# Designing a nanobody against an RloB domain-containing protein

Our target is an RloB domain-containing protein from Actinomycetes.

Target sequence: MPTSRRLPKPLKRSVAQRPELRTIVVFTEGRNSEPDYVNGVKRLPEVRGNVSLRVEIHPEHGVPLTLVQMAIERNRDPEVDECWCIFDVEWPQHHPKLTEAVSLAQEYGIRLAVSNPCFELWLILHHQDHHKFGHTAAVESLSRRLDGRPGKSVDAAKYLPLRKDAVRRAQLLAKRHEREGTPFPNDNPSSGMYLFLQSLEGES

Starting nanobody, numbered sequentially along its chain: DVQLQASGGGSVQAGGSLRLSCVASQNILNFYSMGWYRQVPGSQRERVALIKALFTDYAGSVEGRFTISRDNAKNSIYLQMNNLKPEDSAVYYCRARTVGSYWGQGTQVTVSS

The two are predicted to dock like this:
């Protein structure tokens, strides 16, 4: 007879549950701001406990469609759980083939964190609300003024403590565009970076 | 939580076929992936088949003989196992990946020579 004929707690499990980190690969075309920020996110305790995050930087392939195609190839790896692409809409000239990139990503299960007009909109949302339609150059300039940085490098440590405010502000922008019927790519300003953070932190 | 219910195991002669089913309690379109794993006593679970988006992947030992498929309307995945061999005998488990990892109860497959 087994030595434990009665368990002290309910036995509900039919198979062993193993703790595993999800493997997430994120693709970005940015040279400085996006990778600086994402590498900072990678080091957060809330992220390190949930995911193995790998960052792929491809500035030479600076169009969204190319990033998505690379992510699709990487998503074939059975050890990769999610692939994300981070890219900008831009204004006054959109990146080429944005609609094609979004459609392909949806078809192949590639997740997107798109910022309109640019990633710096996401950075601004860490400090303040921003509702005004903006040109890329104006948004970049405002972002540099708010954090005082002289160049393109971003100090993630200044931003990450404020990321929950950025998430809330980005969600409010998304809700406003939904109410007003401003669909992608006309949803300036906005950022999908909050979806990326929520996935990494296991947020709901 | 995600609940997974696996079924379809049984006994079969070598060269025979079986079809495993796994029903999820939630919409499987929201999952990152689903798959089938198998385990013999004393060994680690090994991945047999994986489905995610439009991709499938198989262990080398089952490629060409096993097919994973999905029915979104029934929130189910299946494993069609053809040309079964005695070494395919194991307990088979389905798995879903979301933010977490969820496992179904095992279903025994026994292939006799």
């Amino acid at each position: 007879m087994p030595t434990s004929r009665r368990l002290p707690k309910p036995l509900k499990r039919s198979v062993a549950q193993r703790p595993e980190l999800r493997t997430i690969v994120v693709f970005t075309e940015g040279r400085n701001s996006e990778p600086d920020y994402v590498n900072g996110v990678k080091r957060l305790p809330e992220v390190r406990g949930n995911v193995s995050l790998r960052v792929e930087i491809h500035p030479e392939h600076g169009v969204p469609l190319t990033l998505v195609q690379m992510a699709i190839e990487r998503n074939r790896d059975p050890e990769v759980d999610e692939c994300w692409c981070i890219f900008d809409v831009e204004w006054p000239q959109h990146h080429p083939k944005l609609t094609e990139a979004v459609s392909l990503a949806q078809e192949y299960g590639i997740r997107l964190a798109v910022s309109n007009p640019c990633f710096e909109l996401w950075l601004i949302l860490h400090h303040q609300d921003h509702h005004k339609f903006g040109h890329t150059a104006a948004v970049e300039s405002l972002s540099r003024r708010l954090d005082g940085r002289p160049g393109k490098s971003v100090d993630a440590a200044k931003y990450l403590p404020l990321r929950k405010d950025a998430v809330r502000r980005a969600q409010l922008l998304a809700k406003r565009h939904e109410r007003e019927g401003t669909p992608f790519p006309n949803d300036n300003p906005s950022s999908g970076m909050y979806l990326f953070l929520q996935s990494l932190e296991g947020e709901s | 939580d995600v609940q997974l219910q696996a079924s379809g195991g049984g006994s079969v002669q070598a060269g025979g076929s079986l079809r495993l089913s796994c029903v999820a309690s939630q919409n499987i379109l929201n999952f990152y992936s689903m798959g089938w794993y198998r385990q013999v006593p004393g060994s680690q679970r090994e991945r047999v088949a994986l489905i995610k988006a439009l991709f499938t992947d198989y262990a080398g030992s089952v490629e060409g003989r096993f097919t994973i498929s999905r029915d979104n309307a029934k929130n189910s995945i299946y494993l069609q196992m053809n040309n079964l061999k005695p070494e395919d005998s194991a307990v088979y488990y389905c798995r879903a990946r979301t933010v977490g990892s969820y496992w179904g109860q095992g279903t025994q497959v026994t292939v006799s020579s």

All the structures and binding effects we discuss are computed predictions, not measurements.

## 1. Phe55Ile

We begin in the nanobody's CDR2 with Phe55Ile, trading an aromatic ring for a branched aliphatic side chain. Our template, the best design so far, is the starting sequence. It cannot be placed reliably on the target, so we cannot say what Phe55 touches.

The variant scores below the template. Its position is just as uncertain, leaving no contacts to explain the result.

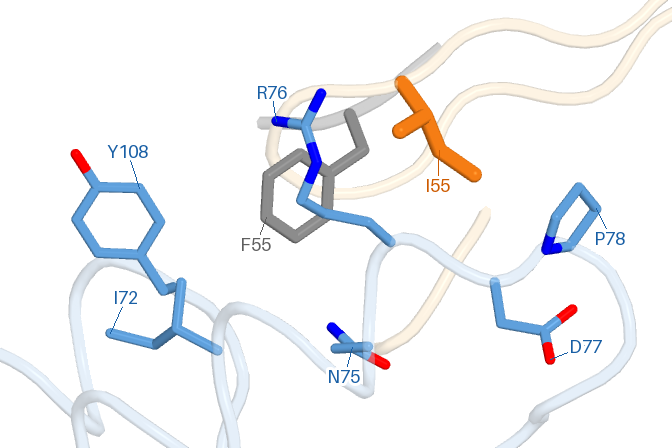
Phe55Ile near target Asn75, Arg76 and Tyr108, with the old side chain in gray, the new one in orange and target residues in blue. Each close-up shows one of several predicted models, with close polar atoms joined by dashes; the text follows the consensus of the predictions, so the two can differ.

## 2. Lys52Leu

Staying in CDR2, we come to Lys52Leu, which removes a positive charge from a residue with no established partners.

Computed binding goes down. Again there is no dependable binding geometry from which to read a cause.

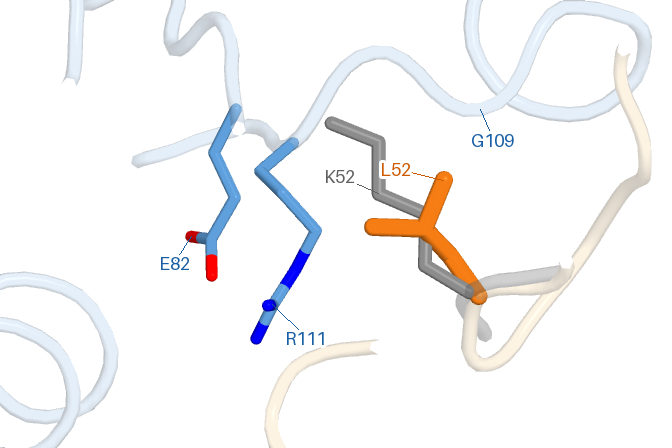
Lys52Leu with target Glu82, Gly109 and Arg111, the old binder laid onto the new pose.

## 3. Leu54Phe

Leu54Phe puts a larger, flat hydrophobic group into the same loop. What Leu54 touches is likewise unknown.

Predicted binding is weaker. The nanobody still has no settled placement, so the reason stays open.

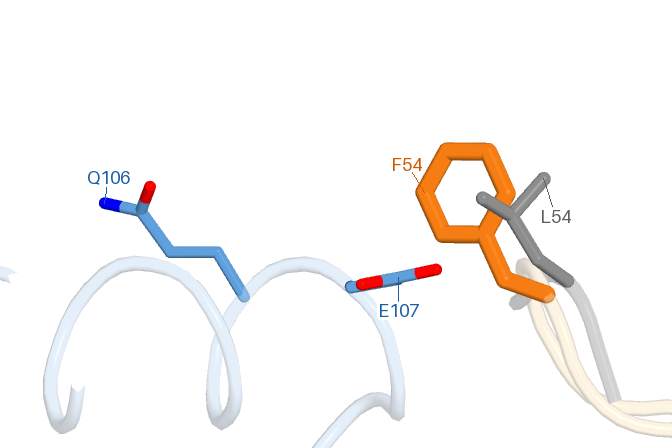
Leu54Phe with target Gln106 and Glu107, the old binder laid onto the new pose.

## 4. Lys52Arg

Lys52Arg keeps the charge of the still unplaced lysine but spreads it over a broad guanidinium group.

This replacement is predicted to diminish binding. We get no trustworthy contacts, only a hint that charge alone may not be enough here.

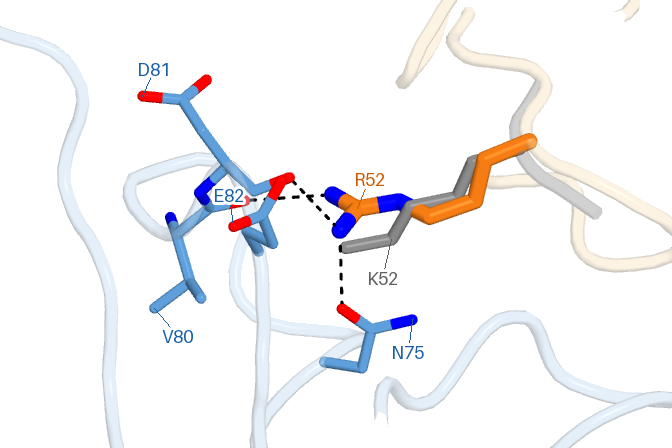
Lys52Arg with target Asn75, Val80, Asp81 and Glu82, the old binder laid onto the new pose.

## 5. Phe55Tyr

Phe55Tyr adds a hydroxyl to the CDR2 ring, whose partners we do not yet know.

The variant scores below the template, and the complex is too uncertain to tell us why.

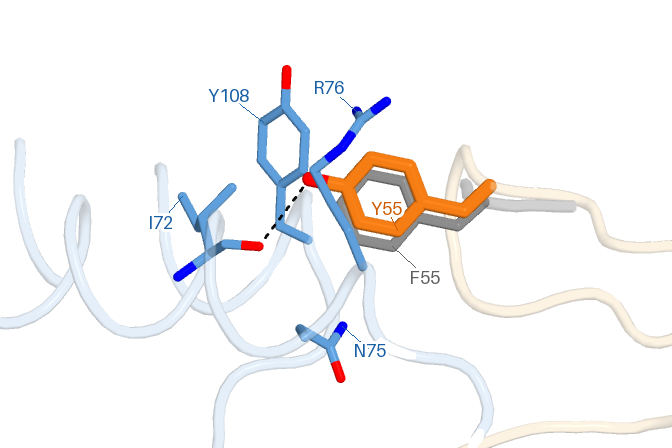
Phe55Tyr near target Ile72, Asn75, Arg76 and Tyr108.

## 6. Tyr32Trp

Now we move to CDR1, where Tyr32Trp enlarges an aromatic residue that has no assignable contacts.

Computed binding goes down, with no reliable structure to account for it. The starting sequence remains our template.

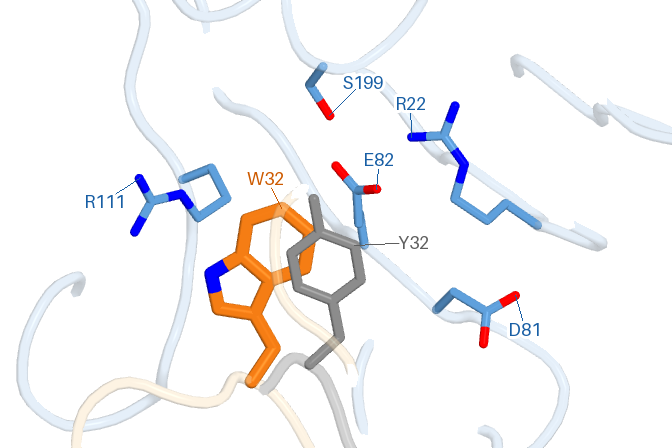
Tyr32Trp near target Arg22, Asp81, Glu82 and Arg111.

## 7. Ser33Lys

Next door, Ser33Lys exchanges a short polar side chain, also without known partners, for a long, positively charged one.

Predicted binding is stronger, and this variant becomes the template. For the first time we have an interface to read. Lys33 forms a salt bridge with target Asp81 and a hydrogen bond to the backbone of target Pro78. Lysine probably has the reach and charge to anchor the nanobody on this acidic loop, where serine offers neither.

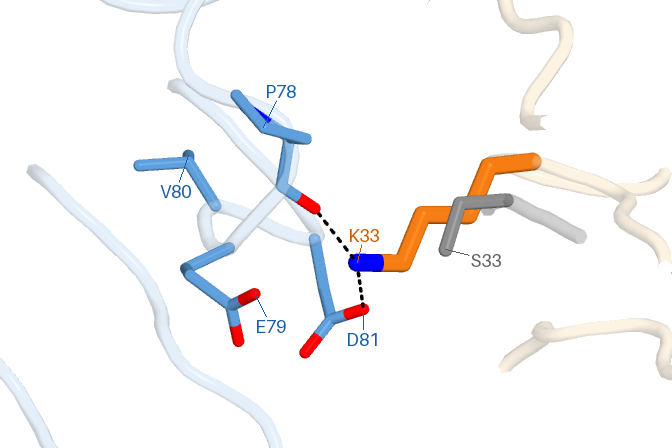
Ser33Lys with target Pro78, Glu79, Val80 and Asp81.

## 8. Val99Pro

In CDR3, Val99 only grazes target Arg22 and Gly202. Val99Pro puts in a ring that restricts the backbone.

The variant scores far above the template, so we carry it forward. Pro99 rests against target Ser199 and Gly202, and the nanobody shifts. Its Phe31 gains contact with target Arg111, while its Arg47 and Phe55 leave target Pro78 and Ile72, respectively. Proline may hold CDR3 in a shape that suits this surface, though the movement makes a single cause hard to identify.

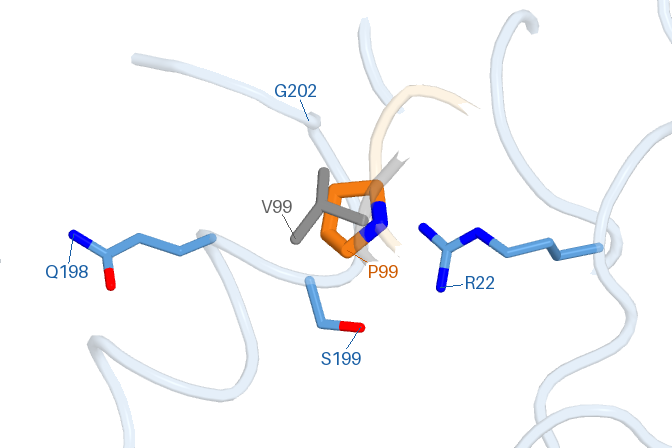
Val99Pro with target Arg22, Ser199 and Gly202.

## 9. Lys52Leu

We return to Lys52Leu in the current template. Here Lys52 donates hydrogen bonds to the backbone of target Asn75, Asp77 and Val80.

Computed binding goes down. Leu52 lies against target Gly109, and as the nanobody moves, its Phe31 loses target Arg111. Notice what happens to our Lys33: it takes over the backbone site that Lys52 vacated, giving up its own bonds to target Pro78 and Asp81. This suggests that the loop's carbonyls favor an ammonium group, and that one lysine cannot do both jobs.

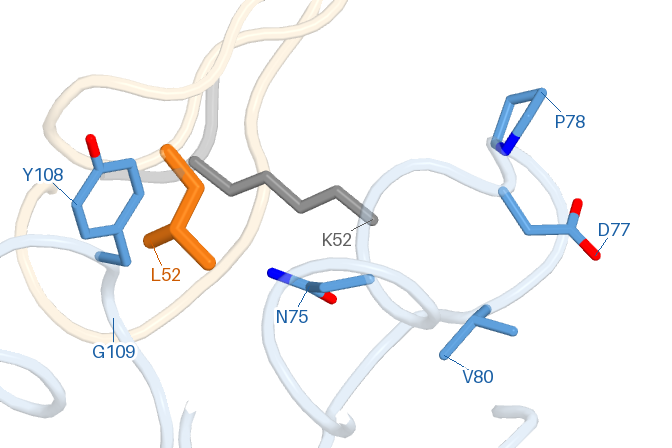
Lys52Leu with target Asn75, Asp77, Val80 and Gly109.

## 10. Pro99Thr

Pro99Thr swaps the CDR3 ring, which sits against target Ser199 and Gly202, for a small, branched, polar residue.

Predicted binding is much weaker. Thr99 contacts target Arg22 instead, and the shifted nanobody loses the contact between its Phe31 and target Arg111. Threonine is shaped like the original valine, and both fall well short of proline, which points toward backbone constraint as the useful property.

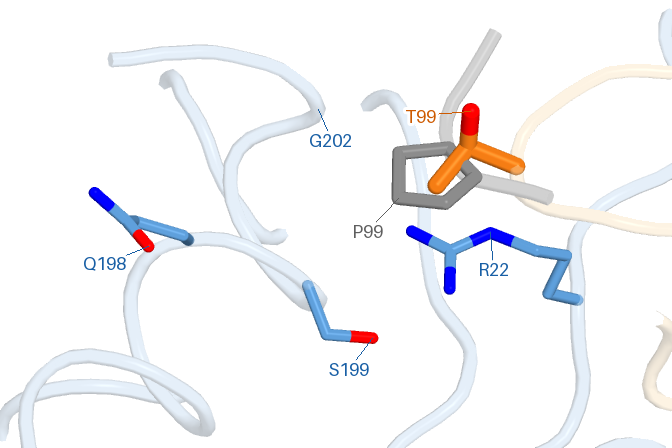
Pro99Thr with target Arg22, Ser199 and Gly202.

## 11. Phe55Ile/Asp57His

Here we make two CDR2 replacements, Phe55Ile/Asp57His. Phe55 lies against target Asn75, Arg76 and Tyr108, and Asp57 against target Pro78.

Computed binding is essentially unchanged, and we keep the template. The nanobody moves, with Ile55 retaining Asn75 and Arg76 but losing Tyr108, while His57 still meets Pro78. Either both changes matter little or their effects cancel.

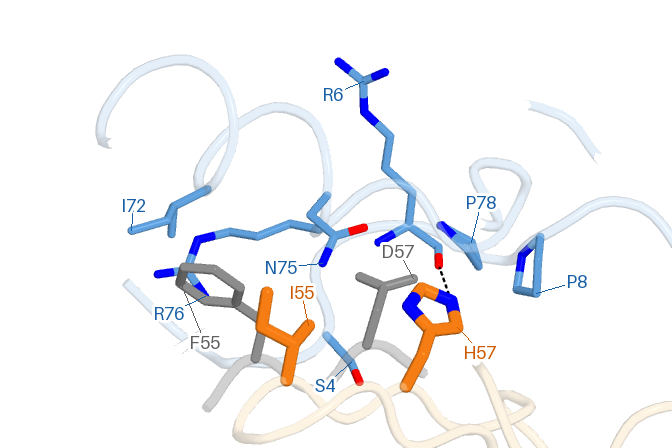
Phe55Ile/Asp57His with target Ile72, Asn75, Arg76 and Pro78.

## 12. Tyr32Val/Leu50Pro

Tyr32Val/Leu50Pro alters two loops. In CDR1, Tyr32 leans on target Glu82 and hydrogen-bonds to target Arg111. In CDR2, Leu50 touches target Pro78.

Together they are predicted to diminish binding sharply, and the nanobody can no longer be placed with confidence. Valine cannot supply tyrosine's hydrogen bond, and proline may distort the start of CDR2. We cannot separate the two effects.

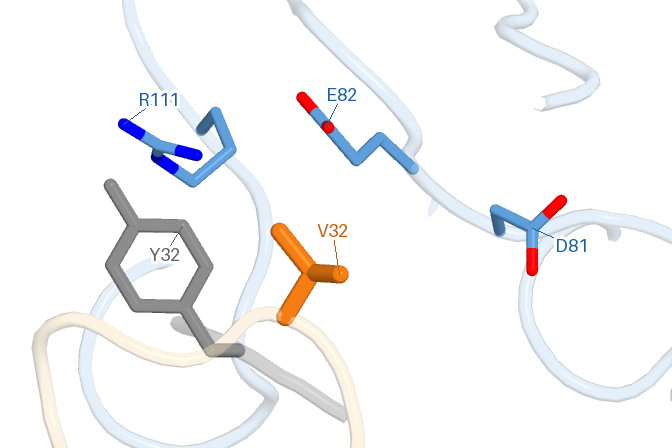
Tyr32Val, one of the paired replacements, with target Asp81, Glu82 and Arg111.

## 13. Phe55Ile

Now we take Phe55Ile alone, removing the ring that meets target Asn75, Arg76 and Tyr108.

This variant scores about level with the template, which stays. Ile55 again keeps Asn75 and Arg76, and a shift separates our Pro99 from target Gly202. So the aromatic ring seems dispensable in this template, although the same replacement lowered predicted binding in the starting design. Comparison with variant 11 also suggests that His57 adds little alongside isoleucine.

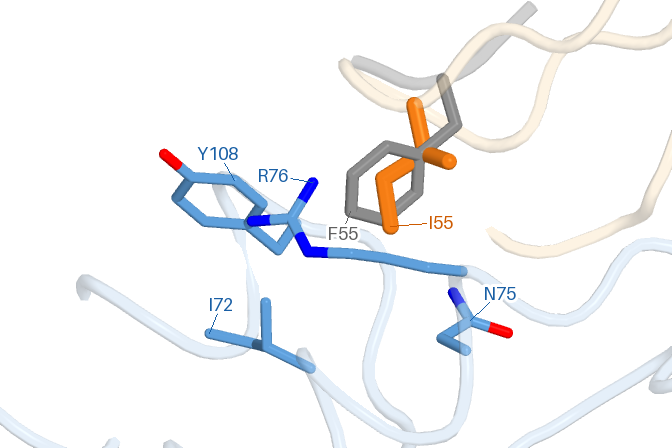
Phe55Ile with target Ile72, Asn75, Arg76 and Tyr108.

## 14. Phe55Gln/Asp57His

Phe55Gln/Asp57His pairs the histidine with an amide at position 55. As before, Phe55 starts against target Asn75, Arg76 and Tyr108, and Asp57 against target Pro78.

The pair is predicted to boost binding, and it gives us a new template. Gln55 hydrogen-bonds to target Asn75 and the backbone of target Ile72, while staying in contact with Tyr108. His57 keeps Pro78, and a shift brings the nanobody's framework Arg47 back onto that proline.

This variant differs from variant 11 only at position 55, so glutamine is the likely source of the gain, at least with His57 present. Its amide can satisfy polar groups on the target helix that a hydrophobic side chain cannot.

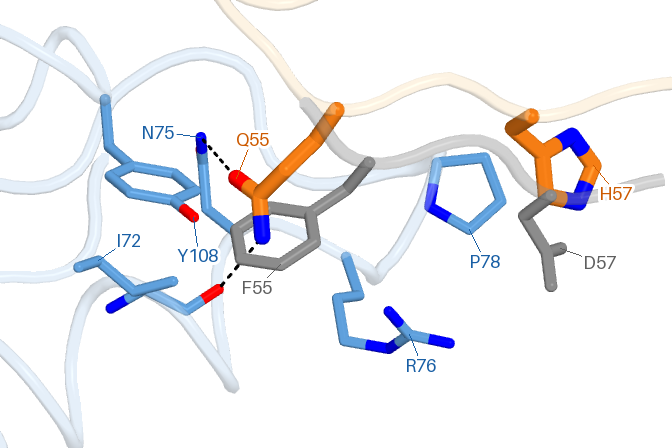
Phe55Gln/Asp57His with target Ile72, Asn75, Pro78 and Tyr108.

## 15. Lys52Ser/Arg97Pro

Lys52Ser/Arg97Pro removes two positive charges. Lys52 bonds to the backbone of target Asn75, Asp77 and Val80. Arg97, in CDR3, forms salt bridges with target Glu20 and Asp81, hydrogen-bonds to the backbone of Leu21 and lies against Arg22.

Computed binding goes down steeply. Ser52 hardly reaches Asn75, and Pro97 touches Arg22 and Asp81 without the polar bonds. The nanobody shifts, its Gln55 no longer nestles against Asn75, and its Lys33 again abandons Pro78 and Asp81 for the vacant backbone site. Both replacements plausibly contribute, in proportions we cannot tell.

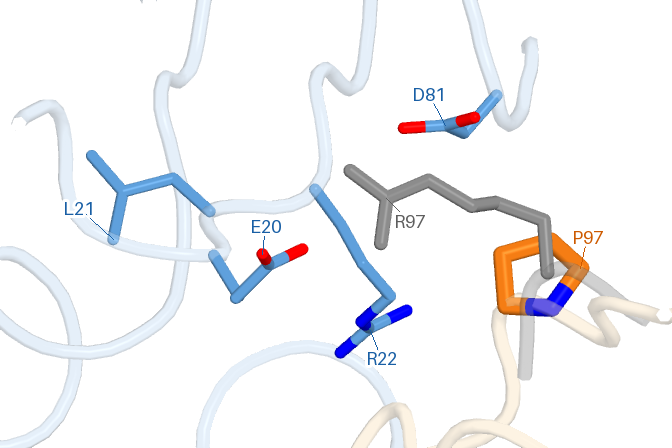
Arg97Pro, one of the paired replacements, with target Glu20, Leu21, Arg22 and Asp81.

## 16. Arg97Thr

Arg97Thr changes only the CDR3 arginine that links target Glu20, Leu21, Arg22 and Asp81.

The variant scores far below the template. Thr97 merely brushes Asp81. As the nanobody resettles, its Tyr32 gains contact with target Arg111 and its Pro99 loses Arg22. With this position isolated, we can infer that it needs length and positive charge to span the target's acidic residues.

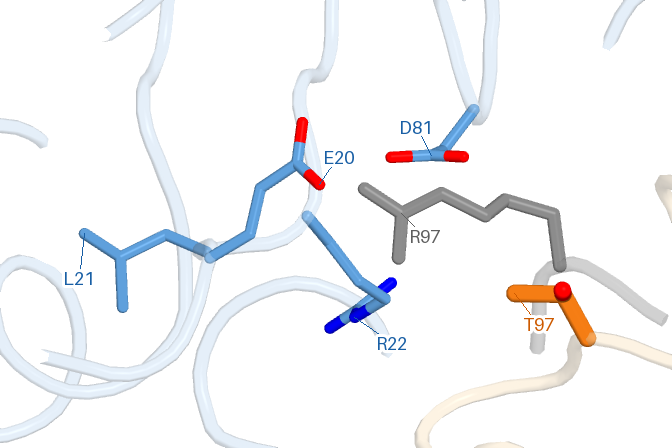
Arg97Thr with target Glu20, Leu21, Arg22 and Asp81.

## 17. Lys33Ser/Pro99Gly

Lys33Ser/Pro99Gly restores the CDR1 serine and puts the most flexible residue into CDR3. In this template, Lys33 binds target Asp81 and the Pro78 backbone, and Pro99 rests on target Arg22.

Predicted binding is far weaker. Ser33 has no lasting contact, and Gly99 scarcely meets Arg22. The nanobody moves, loosening the fit of its Lys52 against target Asn75 and its Arg97 against Arg22 and Asp81. A lost anchor and a looser loop would agree with the earlier single replacements, but this pair cannot rank them.

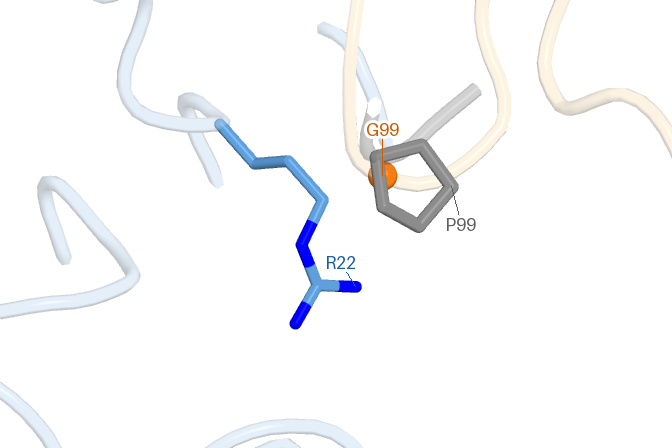
Pro99Gly, one of the paired replacements, with target Arg22, the old binder laid onto the new pose.

## 18. Lys52Glu

Lys52Glu reverses the charge of the CDR2 residue that bonds to the backbone of target Asn75, Asp77 and Val80.

Computed binding goes down drastically, and no reliable placement remains. A carboxylate cannot donate hydrogen bonds to those carbonyls, and nearby target Asp77 and Asp81 probably repel it.

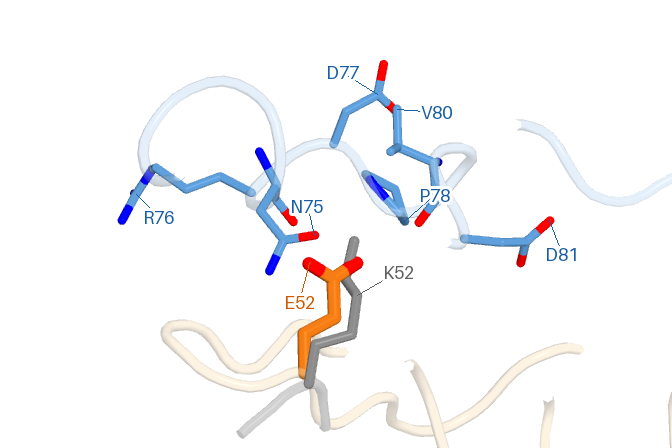
Lys52Glu with target Asn75, Asp77, Val80 and Asp81, the variant laid onto the earlier design's pose.

## What this target wants from a binder

Our best design is variant 14, carrying Ser33Lys/Phe55Gln/Asp57His/Val99Pro. It scores far above the starting nanobody, and its interface is predicted with confidence.

Final sequence: DVQLQASGGGSVQAGGSLRLSCVASQNILNFYKMGWYRQVPGSQRERVALIKALQTHYAGSVEGRFTISRDNAKNSIYLQMNNLKPEDSAVYYCRARTPGSYWGQGTQVTVSS

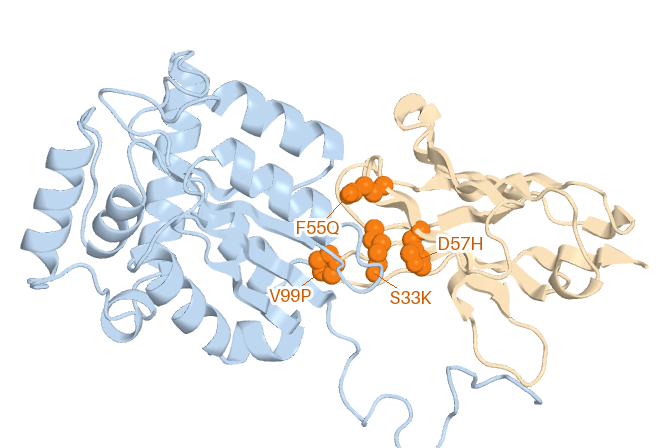
The whole final complex, with the target in pale blue, the nanobody in pale orange and side chains that differ from the start as orange spheres.

The predictions favor long, positively charged side chains facing the target loop from Arg76 to Asp81 and nearby Glu20. The nanobody's Lys33 pairs with Asp81, its Arg97 spans Asp81 and Glu20, and its Lys52 serves the backbone carbonyls. Lysine is preferred at position 52 over everything tried, including arginine, though that comparison comes from the uncertain starting complex.

They also favor proline at nanobody position 99, probably to shape CDR3, and glutamine at 55 to hydrogen-bond with the target helix. Histidine at 57 has no demonstrated benefit of its own.

Around this core, the nanobody's Leu50 and Arg47 cover target Pro78, Ala53 and Leu54 meet Tyr108, and Asn30 bonds to the Gln106 backbone. Its Arg47 and Arg95 add salt bridges to target Glu79 and Glu20, respectively. The individual worth of these contacts remains unresolved.

Finally, the predictions argue against shortening or neutralizing the basic residues at nanobody positions 33, 52 and 97, against giving up Pro99 or combining Tyr32Val with Leu50Pro, and against an acidic side chain at position 52.